Side-chain substitutions in a minibinder designed against acylphosphatase

The target was a bacterial acylphosphatase with this sequence: MYHYNLIITGRVQGVGFRYSTVEKARQLGVVGYVSNMPDGAVYIEAEGDEQDLGDFIAWCRQGPSMALVEDVKIETEPAKGYHNFEVKH

The starting minibinder had this sequence: ELTISLSSDDRTYRRIMSLAYEFFAALNDDDDGDDDDDDGDDVAFFLRFLRHLRENPPLYQEFLRRVRAIQAQ

This is the structural model for those sequences.
């Protein structure tokens, strides 16, 4: 069980990113949350097995079809023990 | 805690991955894992690489410097 914080920049708010992220995370068995940041970025905390997190982050590089992702910043942290994946406001 | 940017642009992404493989080989000359590096999940490899970098701050700073140079092109 690993944990990564992700900061996703580009045209990523107002394009269904957060809700697509929830669907993808549940498909992969990744837990954590997604939130919009005040500066226009999307922030994610993601926990899971390394392979599942790899697949999840690879998806985040593209996002939903209306998004234009420019960068994914990855930060390591100790796992916090989330139990589901949700949008946090 | 270690923070690194991973570009969504395919060309830049591939350059960063190539750099990560180069640095990882230097970290683990004794590791027998080089025949697994082309299994097609570069991001999972990259996450493993970041975990090793977290334990080597000078190498992390050099990797970050090289990534910034790539992204400035």
């Amino acid at each position: 069980m690993y944990h990564y914080n992700l900061i996703i920049t580009g045209r990523v708010q107002g394009v269904g990113f957060r809700y697509s992220t929830v669907e993808k995370a549940r498909q992969l068995g990744v837990v954590g949350y997604v939130s919009n940041m005040p500066d226009g970025a999307v922030y994610i905390e993601a926990e899971g097995d390394e392979q599942d997190l790899g697949d999840f982050i690879a998806w985040c590089r593209q996002g939903p079809s209306m998004a234009l992702v420019e960068d994914v910043k990855i930060e390591t942290e100790p796992a916090k023990g989330y139990h589901n994946f949700e949008v946090k406001h | 805690e270690l923070t690194i940017s991973l570009s969504s642009d395919d060309r830049t992404y591939r350059r960063i991955m190539s750099l990560a493989y180069e640095f990882f080989a230097a970290l683990n000359d004794d590791d027998d894992g080089d025949d697994d590096d082309d299994d097609g999940d570069d991001v999972a490899f990259f996450l493993r690489f970041l975990r090793h970098l977290r334990e080597n701050p000078p190498l992390y700073q050099e990797f970050l410097r090289r990534v910034r140079a790539i992204q400035a092109q």

All structures and binding outcomes described here were computed predictions, not measurements.

The first mutant carried Glu1Arg, at the tip of the binder's strand, where the glutamate lay near the like charge of target Glu75. Predicted affinity increased. The arginine formed a salt bridge with Glu75 and packed against both it and target Glu77, so the gain probably came from turning repulsion into attraction. This mutant became the working design.

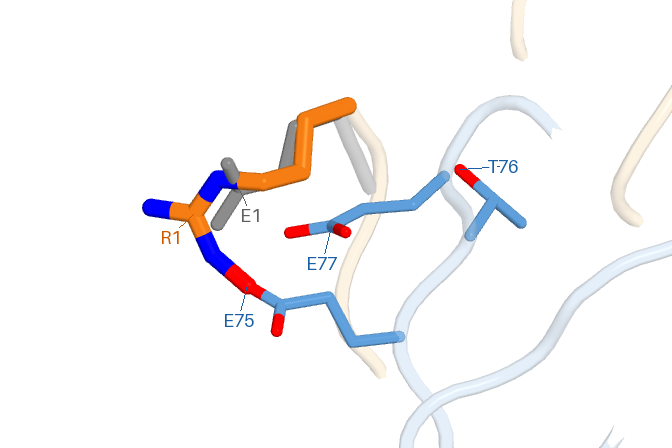
Glu1Arg beside target Glu75, Thr76 and Glu77, with the old side chain in gray, the new one in orange and target residues in blue. Each close-up shows one of several predicted models, with close polar atoms joined by dashes; the text follows the consensus of the predictions, so the two can differ.

Ser8Ala and Arg54Glu were introduced together. Ser8, in the loop after the strand, hydrogen-bonded to target Arg61 and rested on target Val69 and Glu70, while Arg54, in the binder's second helix, only grazed target Thr76. The mutant was predicted to bind better and became the working design. Ala8 kept the packing and the backbone bond to Arg61, and added a backbone hydrogen bond with Glu70. Glu54 packed against Thr76 and hydrogen-bonded to it. Either substitution could have outweighed the contact lost between binder Thr3 and target Glu75.

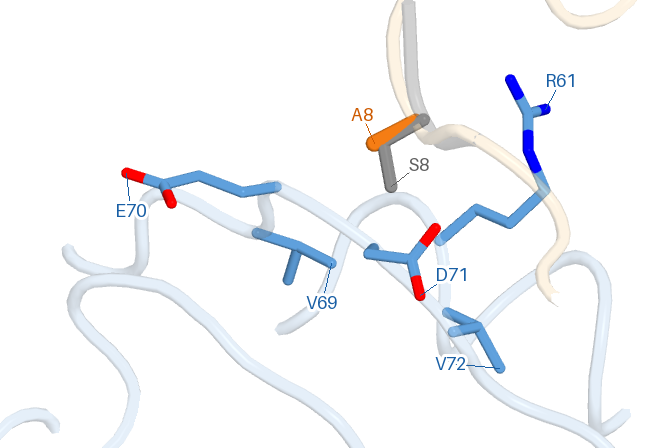
Ser8Ala with target Arg61, Val69, Glu70, Asp71 and Val72.

The next mutant combined Leu6Gln, Asp9Gln and Asp10Ile. In the strand, Leu6 paired its backbone with target Val72 and packed against target Ile74. Loop residue Asp9 brushed target Arg61, with which Asp10, in the first helix, formed a salt bridge. Predicted affinity fell sharply, and the mutant was discarded. No reliable binding arrangement emerged. A polar amide against isoleucine and the loss of the salt bridge were both plausible causes.

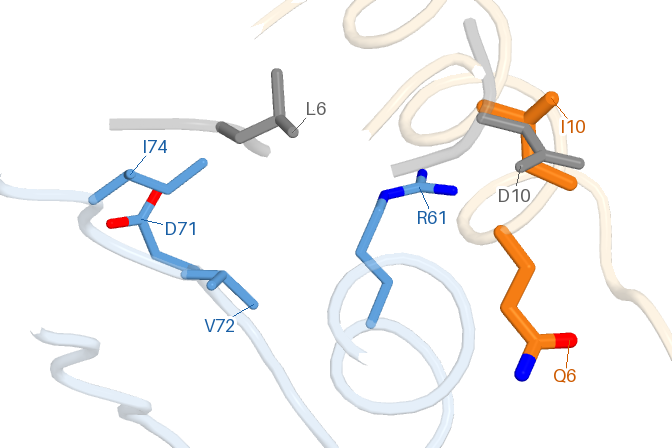
Leu6Gln and Asp10Ile laid onto the working design's pose, with target Arg61, Asp71, Val72 and Ile74.

Val43Ile lengthened a side chain of the second helix that sat against Gly54, Ile57 and Ala58 of a target helix. Predicted affinity was essentially unchanged, and valine stayed. Isoleucine touched the same residues, suggesting that this nonpolar patch accepted the extra carbon without rewarding it.

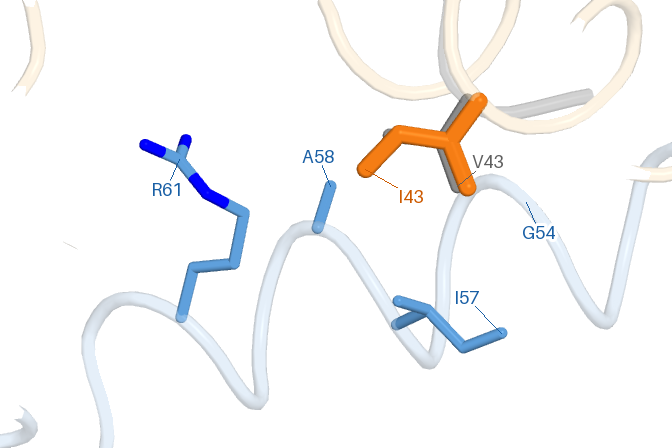
Val43Ile against target Gly54, Ile57, Ala58 and Arg61.

Asp9Asn removed the charge from the loop residue that brushed target Arg61. The prediction hardly moved, and the substitution was not kept. Asparagine made the same marginal contact, so the charge apparently contributed little.

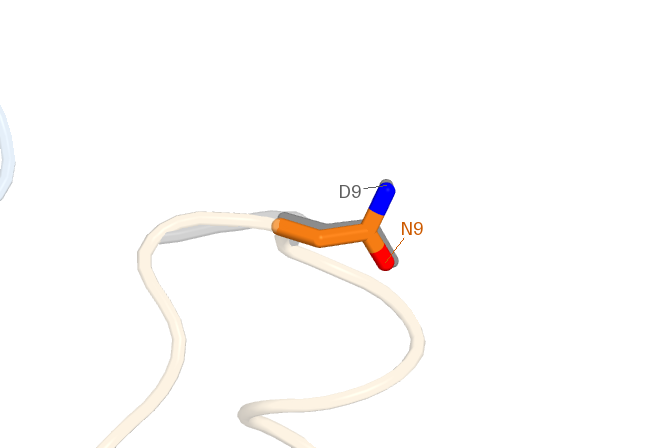
Asp9Asn, with no target residue close enough to be drawn.

Val43Ile was then combined with Leu2Val and Ser5Thr in the strand. Leu2 made backbone hydrogen bonds with target Thr76, and Ser5 hydrogen-bonded to target Asp71. This mutant came out ahead in the prediction and became the working design. Val2 kept the backbone bonds and also packed against Thr76, while Thr5 traded the hydrogen bond for packing on target Asp71 and Lys73. Binder Thr3 regained its contact with target Glu75, although binder Asp38 now lay near the like charge of target Asp55. Ile43 touched the same patch as before and had been neutral alone, so the gain probably arose in the strand, a conformation that beta-branched residues such as valine and threonine favor.

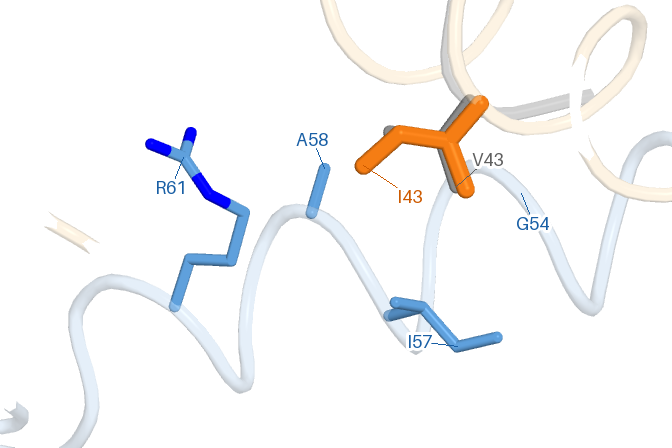
Val43Ile with target Gly54, Ile57, Ala58 and Arg61.

Another mutant carried Leu6Trp, Ala8Ser and Arg51Ser. Leu6 lay against target Ile74, and Ala8 against target Val69 and Glu70. Arg51, in the binder's second helix, packed on target Tyr2 and hydrogen-bonded to target Tyr4. The substitutions were predicted to destabilize the complex severely and were dropped. The binder could not be placed with confidence. Tryptophan may have been too bulky for the leucine's space, and serine too short to reach the tyrosines, but these effects could not be separated.

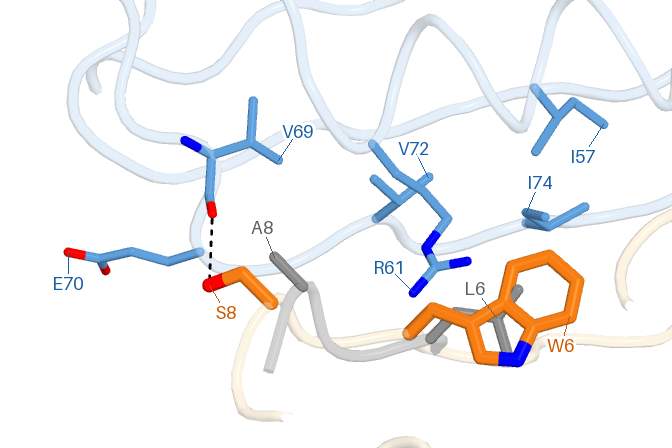
Leu6Trp and Ala8Ser with target Ile57, Arg61, Val69, Glu70, Val72 and Ile74.

Glu54His replaced the glutamate that packed against and hydrogen-bonded to target Thr76. Predicted affinity decreased, so glutamate was retained. Histidine made only glancing contact with Thr76, and binder Val2 also lost its packing on that residue. The largely neutral ring may have suited this end of the interface less well than an acidic side chain.

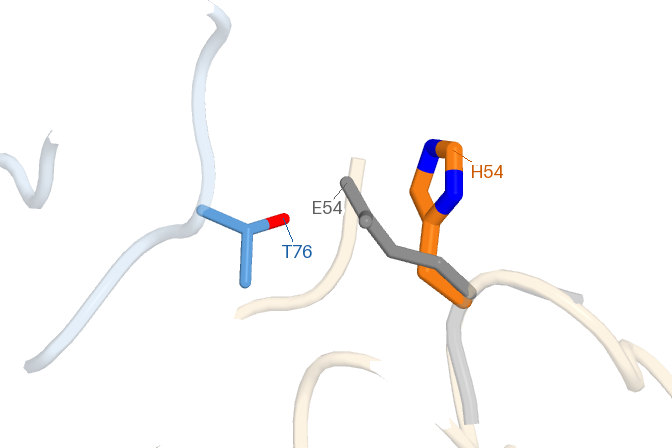
Glu54His beside target Thr76.

Leu6Trp was next paired with Asp9Ile and Arg51Gln. These altered the leucine on target Ile74, the aspartate near target Arg61, and the arginine on target Tyr2 and Tyr4. The mutant was predicted to bind far worse and was set aside. Again there was no dependable model of the complex. Both tryptophan mutants had also lost Arg51, so crowding at position 6 and weaker contact with the tyrosines remained competing explanations.

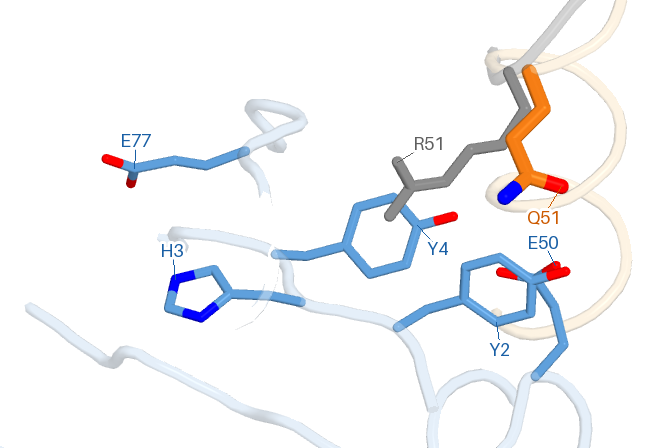
Arg51Gln laid onto the working design's pose, with target Tyr2, His3, Tyr4, Glu50 and Glu77.

Leu6Gly came with two substitutions in the second helix, Asp41Lys and Leu50Phe. Leu6 and Leu50 both packed against target Ile74, Leu50 also touched target Thr76, and Asp41 hydrogen-bonded to target Gln51. Predicted affinity dropped steeply, and the working design stood. No convincing bound structure was obtained. Glycine would have removed nonpolar packing and loosened the strand, while phenylalanine might have crowded the same region. Polar, bulky and minimal replacements for Leu6 had all fared badly, which implicated that position, although it was never changed alone.

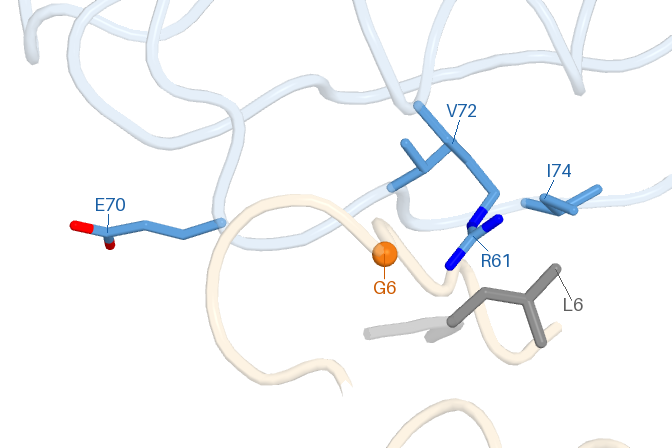
Leu6Gly laid onto the working design's pose, with target Arg61, Glu70, Val72 and Ile74.

The next mutant carried Asp35Leu, Asp41Glu and Gln71Arg. Asp41 hydrogen-bonded to target Gln51, whereas Asp35, in an acidic loop, and Gln71, in the third helix, had no steady partner on the target. Predicted affinity rose, and this became the working design. Binder Arg71 formed a salt bridge with target Asp71, which also gained a hydrogen bond from binder Ser7, and binder Asp39 formed a salt bridge with target Arg61. Leu35 stayed off the interface, and Glu41 only skimmed Gln51. The new charge pairs were a likely source of the gain, though no single substitution could be credited.

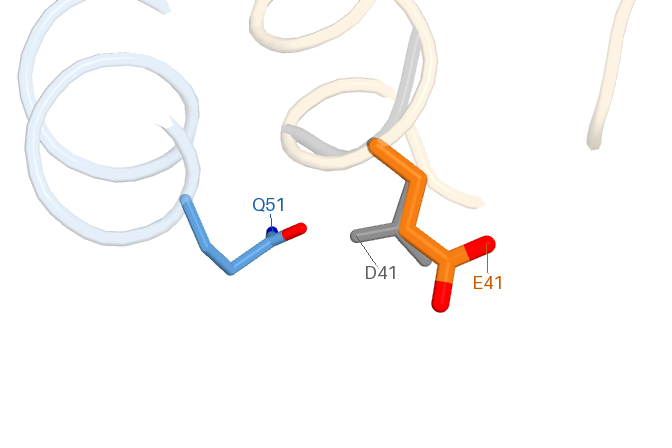
Asp41Glu near target Gln51.

Tyr13Phe removed the hydroxyl from a first-helix ring that packed on target Arg61, and was accompanied by Arg66Glu, at a third-helix position away from the interface. Predicted affinity held level, and neither was adopted. Phenylalanine still lay against Arg61, and Glu66 found no partner. The hydrogen bond from binder Ser7 to target Asp71 disappeared at no evident cost.

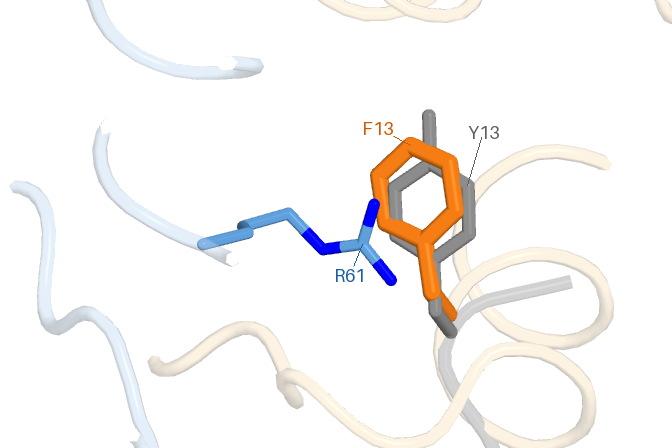
Tyr13Phe against target Arg61.

Thr3Val altered a strand residue lying on target Lys73 and Glu75, while Asp42Gln altered a second-helix residue with no lasting target contact. The mutant was predicted to bind about as well as the working design, which was kept. Valine, close to threonine in shape, packed on the same residues, suggesting that the hydroxyl was dispensable. Gln42 made no steady contact, and a salt bridge from binder Asp10 to target Arg61 reappeared without apparent benefit.

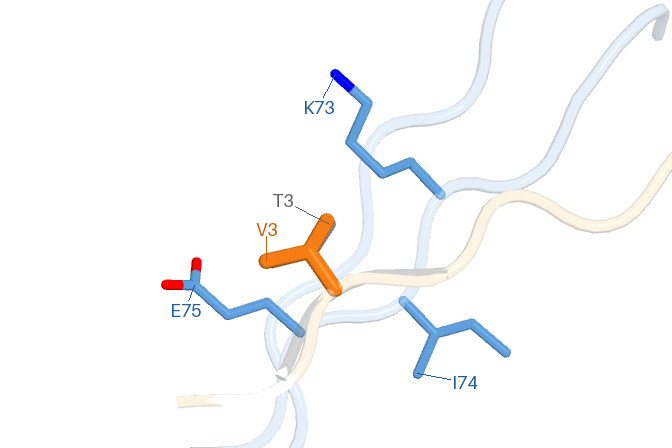
Thr3Val with target Lys73, Ile74 and Glu75.

Tyr13Phe, at the ring on target Arg61, was then paired with Asp42Gln, off the interface. There was no appreciable change in predicted affinity, and the pair was not carried forward. The ring stayed on Arg61 and Gln42 remained unengaged. Binder Ser7 again lost its bond to target Asp71, which therefore seemed to matter little.

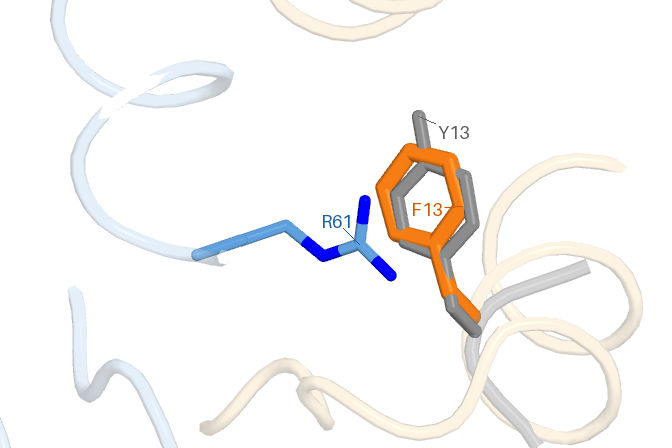
Tyr13Phe beside target Arg61.

Ile43Glu placed an acidic side chain where isoleucine packed against target Gly54, Ile57 and Ala58. The mutant came out far behind in the prediction and was rejected. Glutamate still touched Gly54 and Ala58 but not Ile57. Binder Ser7 and Asp39 lost their bonds to target Asp71 and Arg61, respectively, and binder Asp38 was no longer close to target Asp55. Since valine and isoleucine had served equally well, the likely cause was a charge, costly to strip of water, pressed against a nonpolar surface.

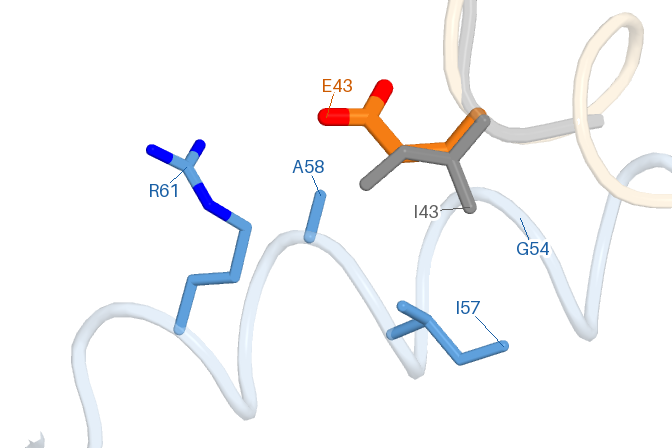
Ile43Glu against target Gly54, Ile57, Ala58 and Arg61.

Thr3Val, over target Lys73 and Glu75, was combined with Glu54Asp, which shortened the side chain bonded to target Thr76. Predicted affinity stayed about the same, and the working design was unchanged. Val3 preserved the packing, but Asp54 scarcely reached Thr76, and binder Leu50 lost contact with it too. The hydrogen bond alone therefore seemed not to explain glutamate's advantage over histidine. Negative charge may have mattered more, though the contacts did not show why.

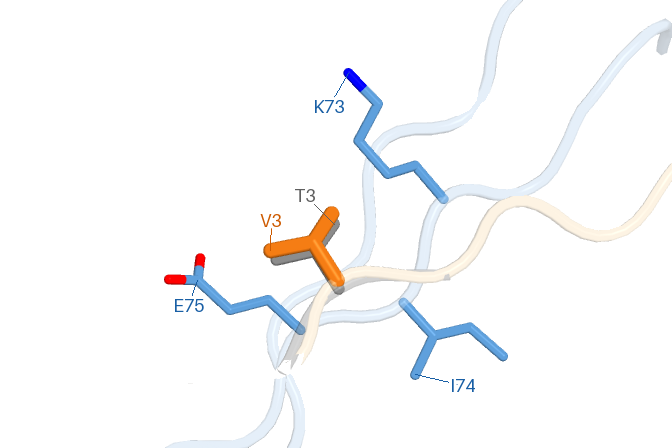
Thr3Val beside target Lys73, Ile74 and Glu75.

Asp31Glu lengthened a residue of the acidic loop that had no steady contact with the target. The prediction was indifferent to it, and aspartate stayed. Glutamate carried the same charge and likewise found no partner.

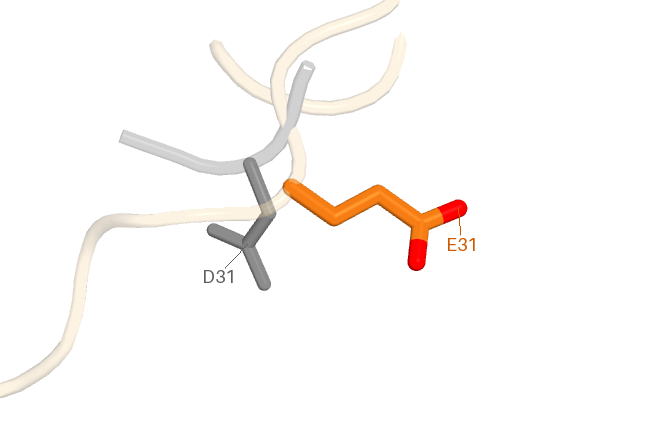
Asp31Glu, with no target residue near enough to be shown.

Tyr13Phe was also tested alone, at the ring resting on target Arg61. Predicted affinity neither rose nor fell appreciably, so tyrosine remained. Phenylalanine kept the contact, indicating that the ring, which can lie flat against arginine, probably sufficed without its hydroxyl.

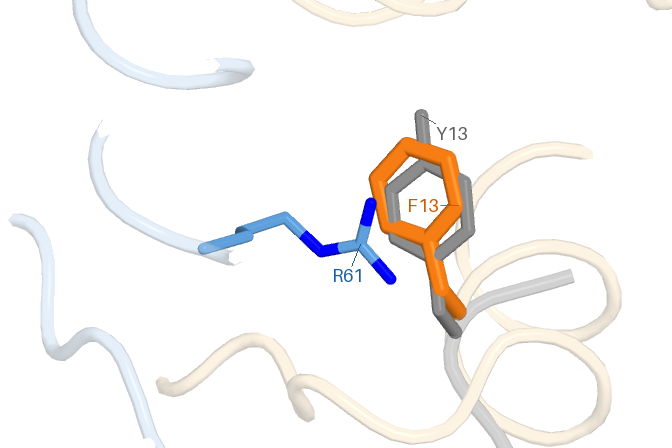
Tyr13Phe with target Arg61.

Gly40Ser and Glu41Met changed neighbors near the start of the second helix. Gly40 lightly touched target Gln51, Gly54, Asp55 and Ala58, and Glu41 skimmed Gln51. The mutant came out level in the prediction and was not adopted. Ser40 packed against and hydrogen-bonded to Asp55, binder Asp38 no longer lay near that like charge, and Met41 stayed marginal. The contacts did not explain why these apparent improvements brought no gain.

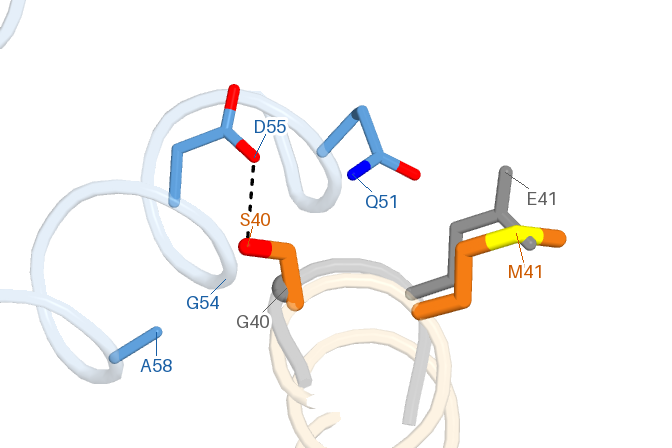
Gly40Ser and Glu41Met with target Gln51, Gly54, Asp55 and Ala58.

The best design overall was the one produced by Asp35Leu, Asp41Glu and Gln71Arg, which also retained Glu1Arg, Leu2Val, Ser5Thr, Ser8Ala, Val43Ile and Arg54Glu. It was predicted to bind far better than the starting design, through a confidently modelled interface.

Its sequence was: RVTITLSADDRTYRRIMSLAYEFFAALNDDDDGDLDDDDGEDIAFFLRFLRHLEENPPLYQEFLRRVRAIRAQ

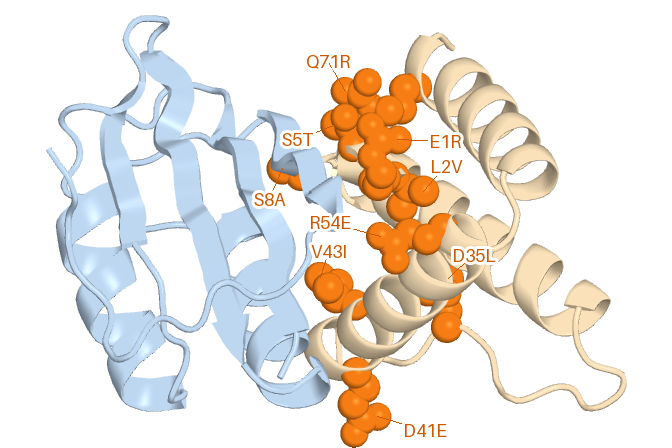
The final complex, with the target in pale blue, the binder in pale orange and side chains that differ from the start as orange spheres.

The predictions favored a binder strand whose residues 2, 4, 6 and 8 paired their backbones with target Thr76, Ile74, Val72 and Glu70, with beta-branched side chains at positions 2, 3 and 5. Alongside it, a helix supplied nonpolar packing. Binder Leu6, Phe46, Leu47 and Leu50 gathered around target Ile74, and valine or isoleucine at position 43 covered target Gly54, Ile57 and Ala58. An aromatic ring at position 13 lay on target Arg61, and binder Arg51 on target Tyr2.

Around this core, the favored designs had complementary charges: binder Arg71 with target Asp71, binder Asp39 with target Arg61, and binder Arg48 with target Glu50. Position 54 did best with an acidic residue. Arginine was preferred to glutamate at position 1, near target Glu75, although that salt bridge did not persist in the final model. The predictions argued most clearly against an acidic residue at position 43, and also against histidine at position 54. Replacing Leu6 or Arg51 appeared risky, though that evidence came only from combined substitutions.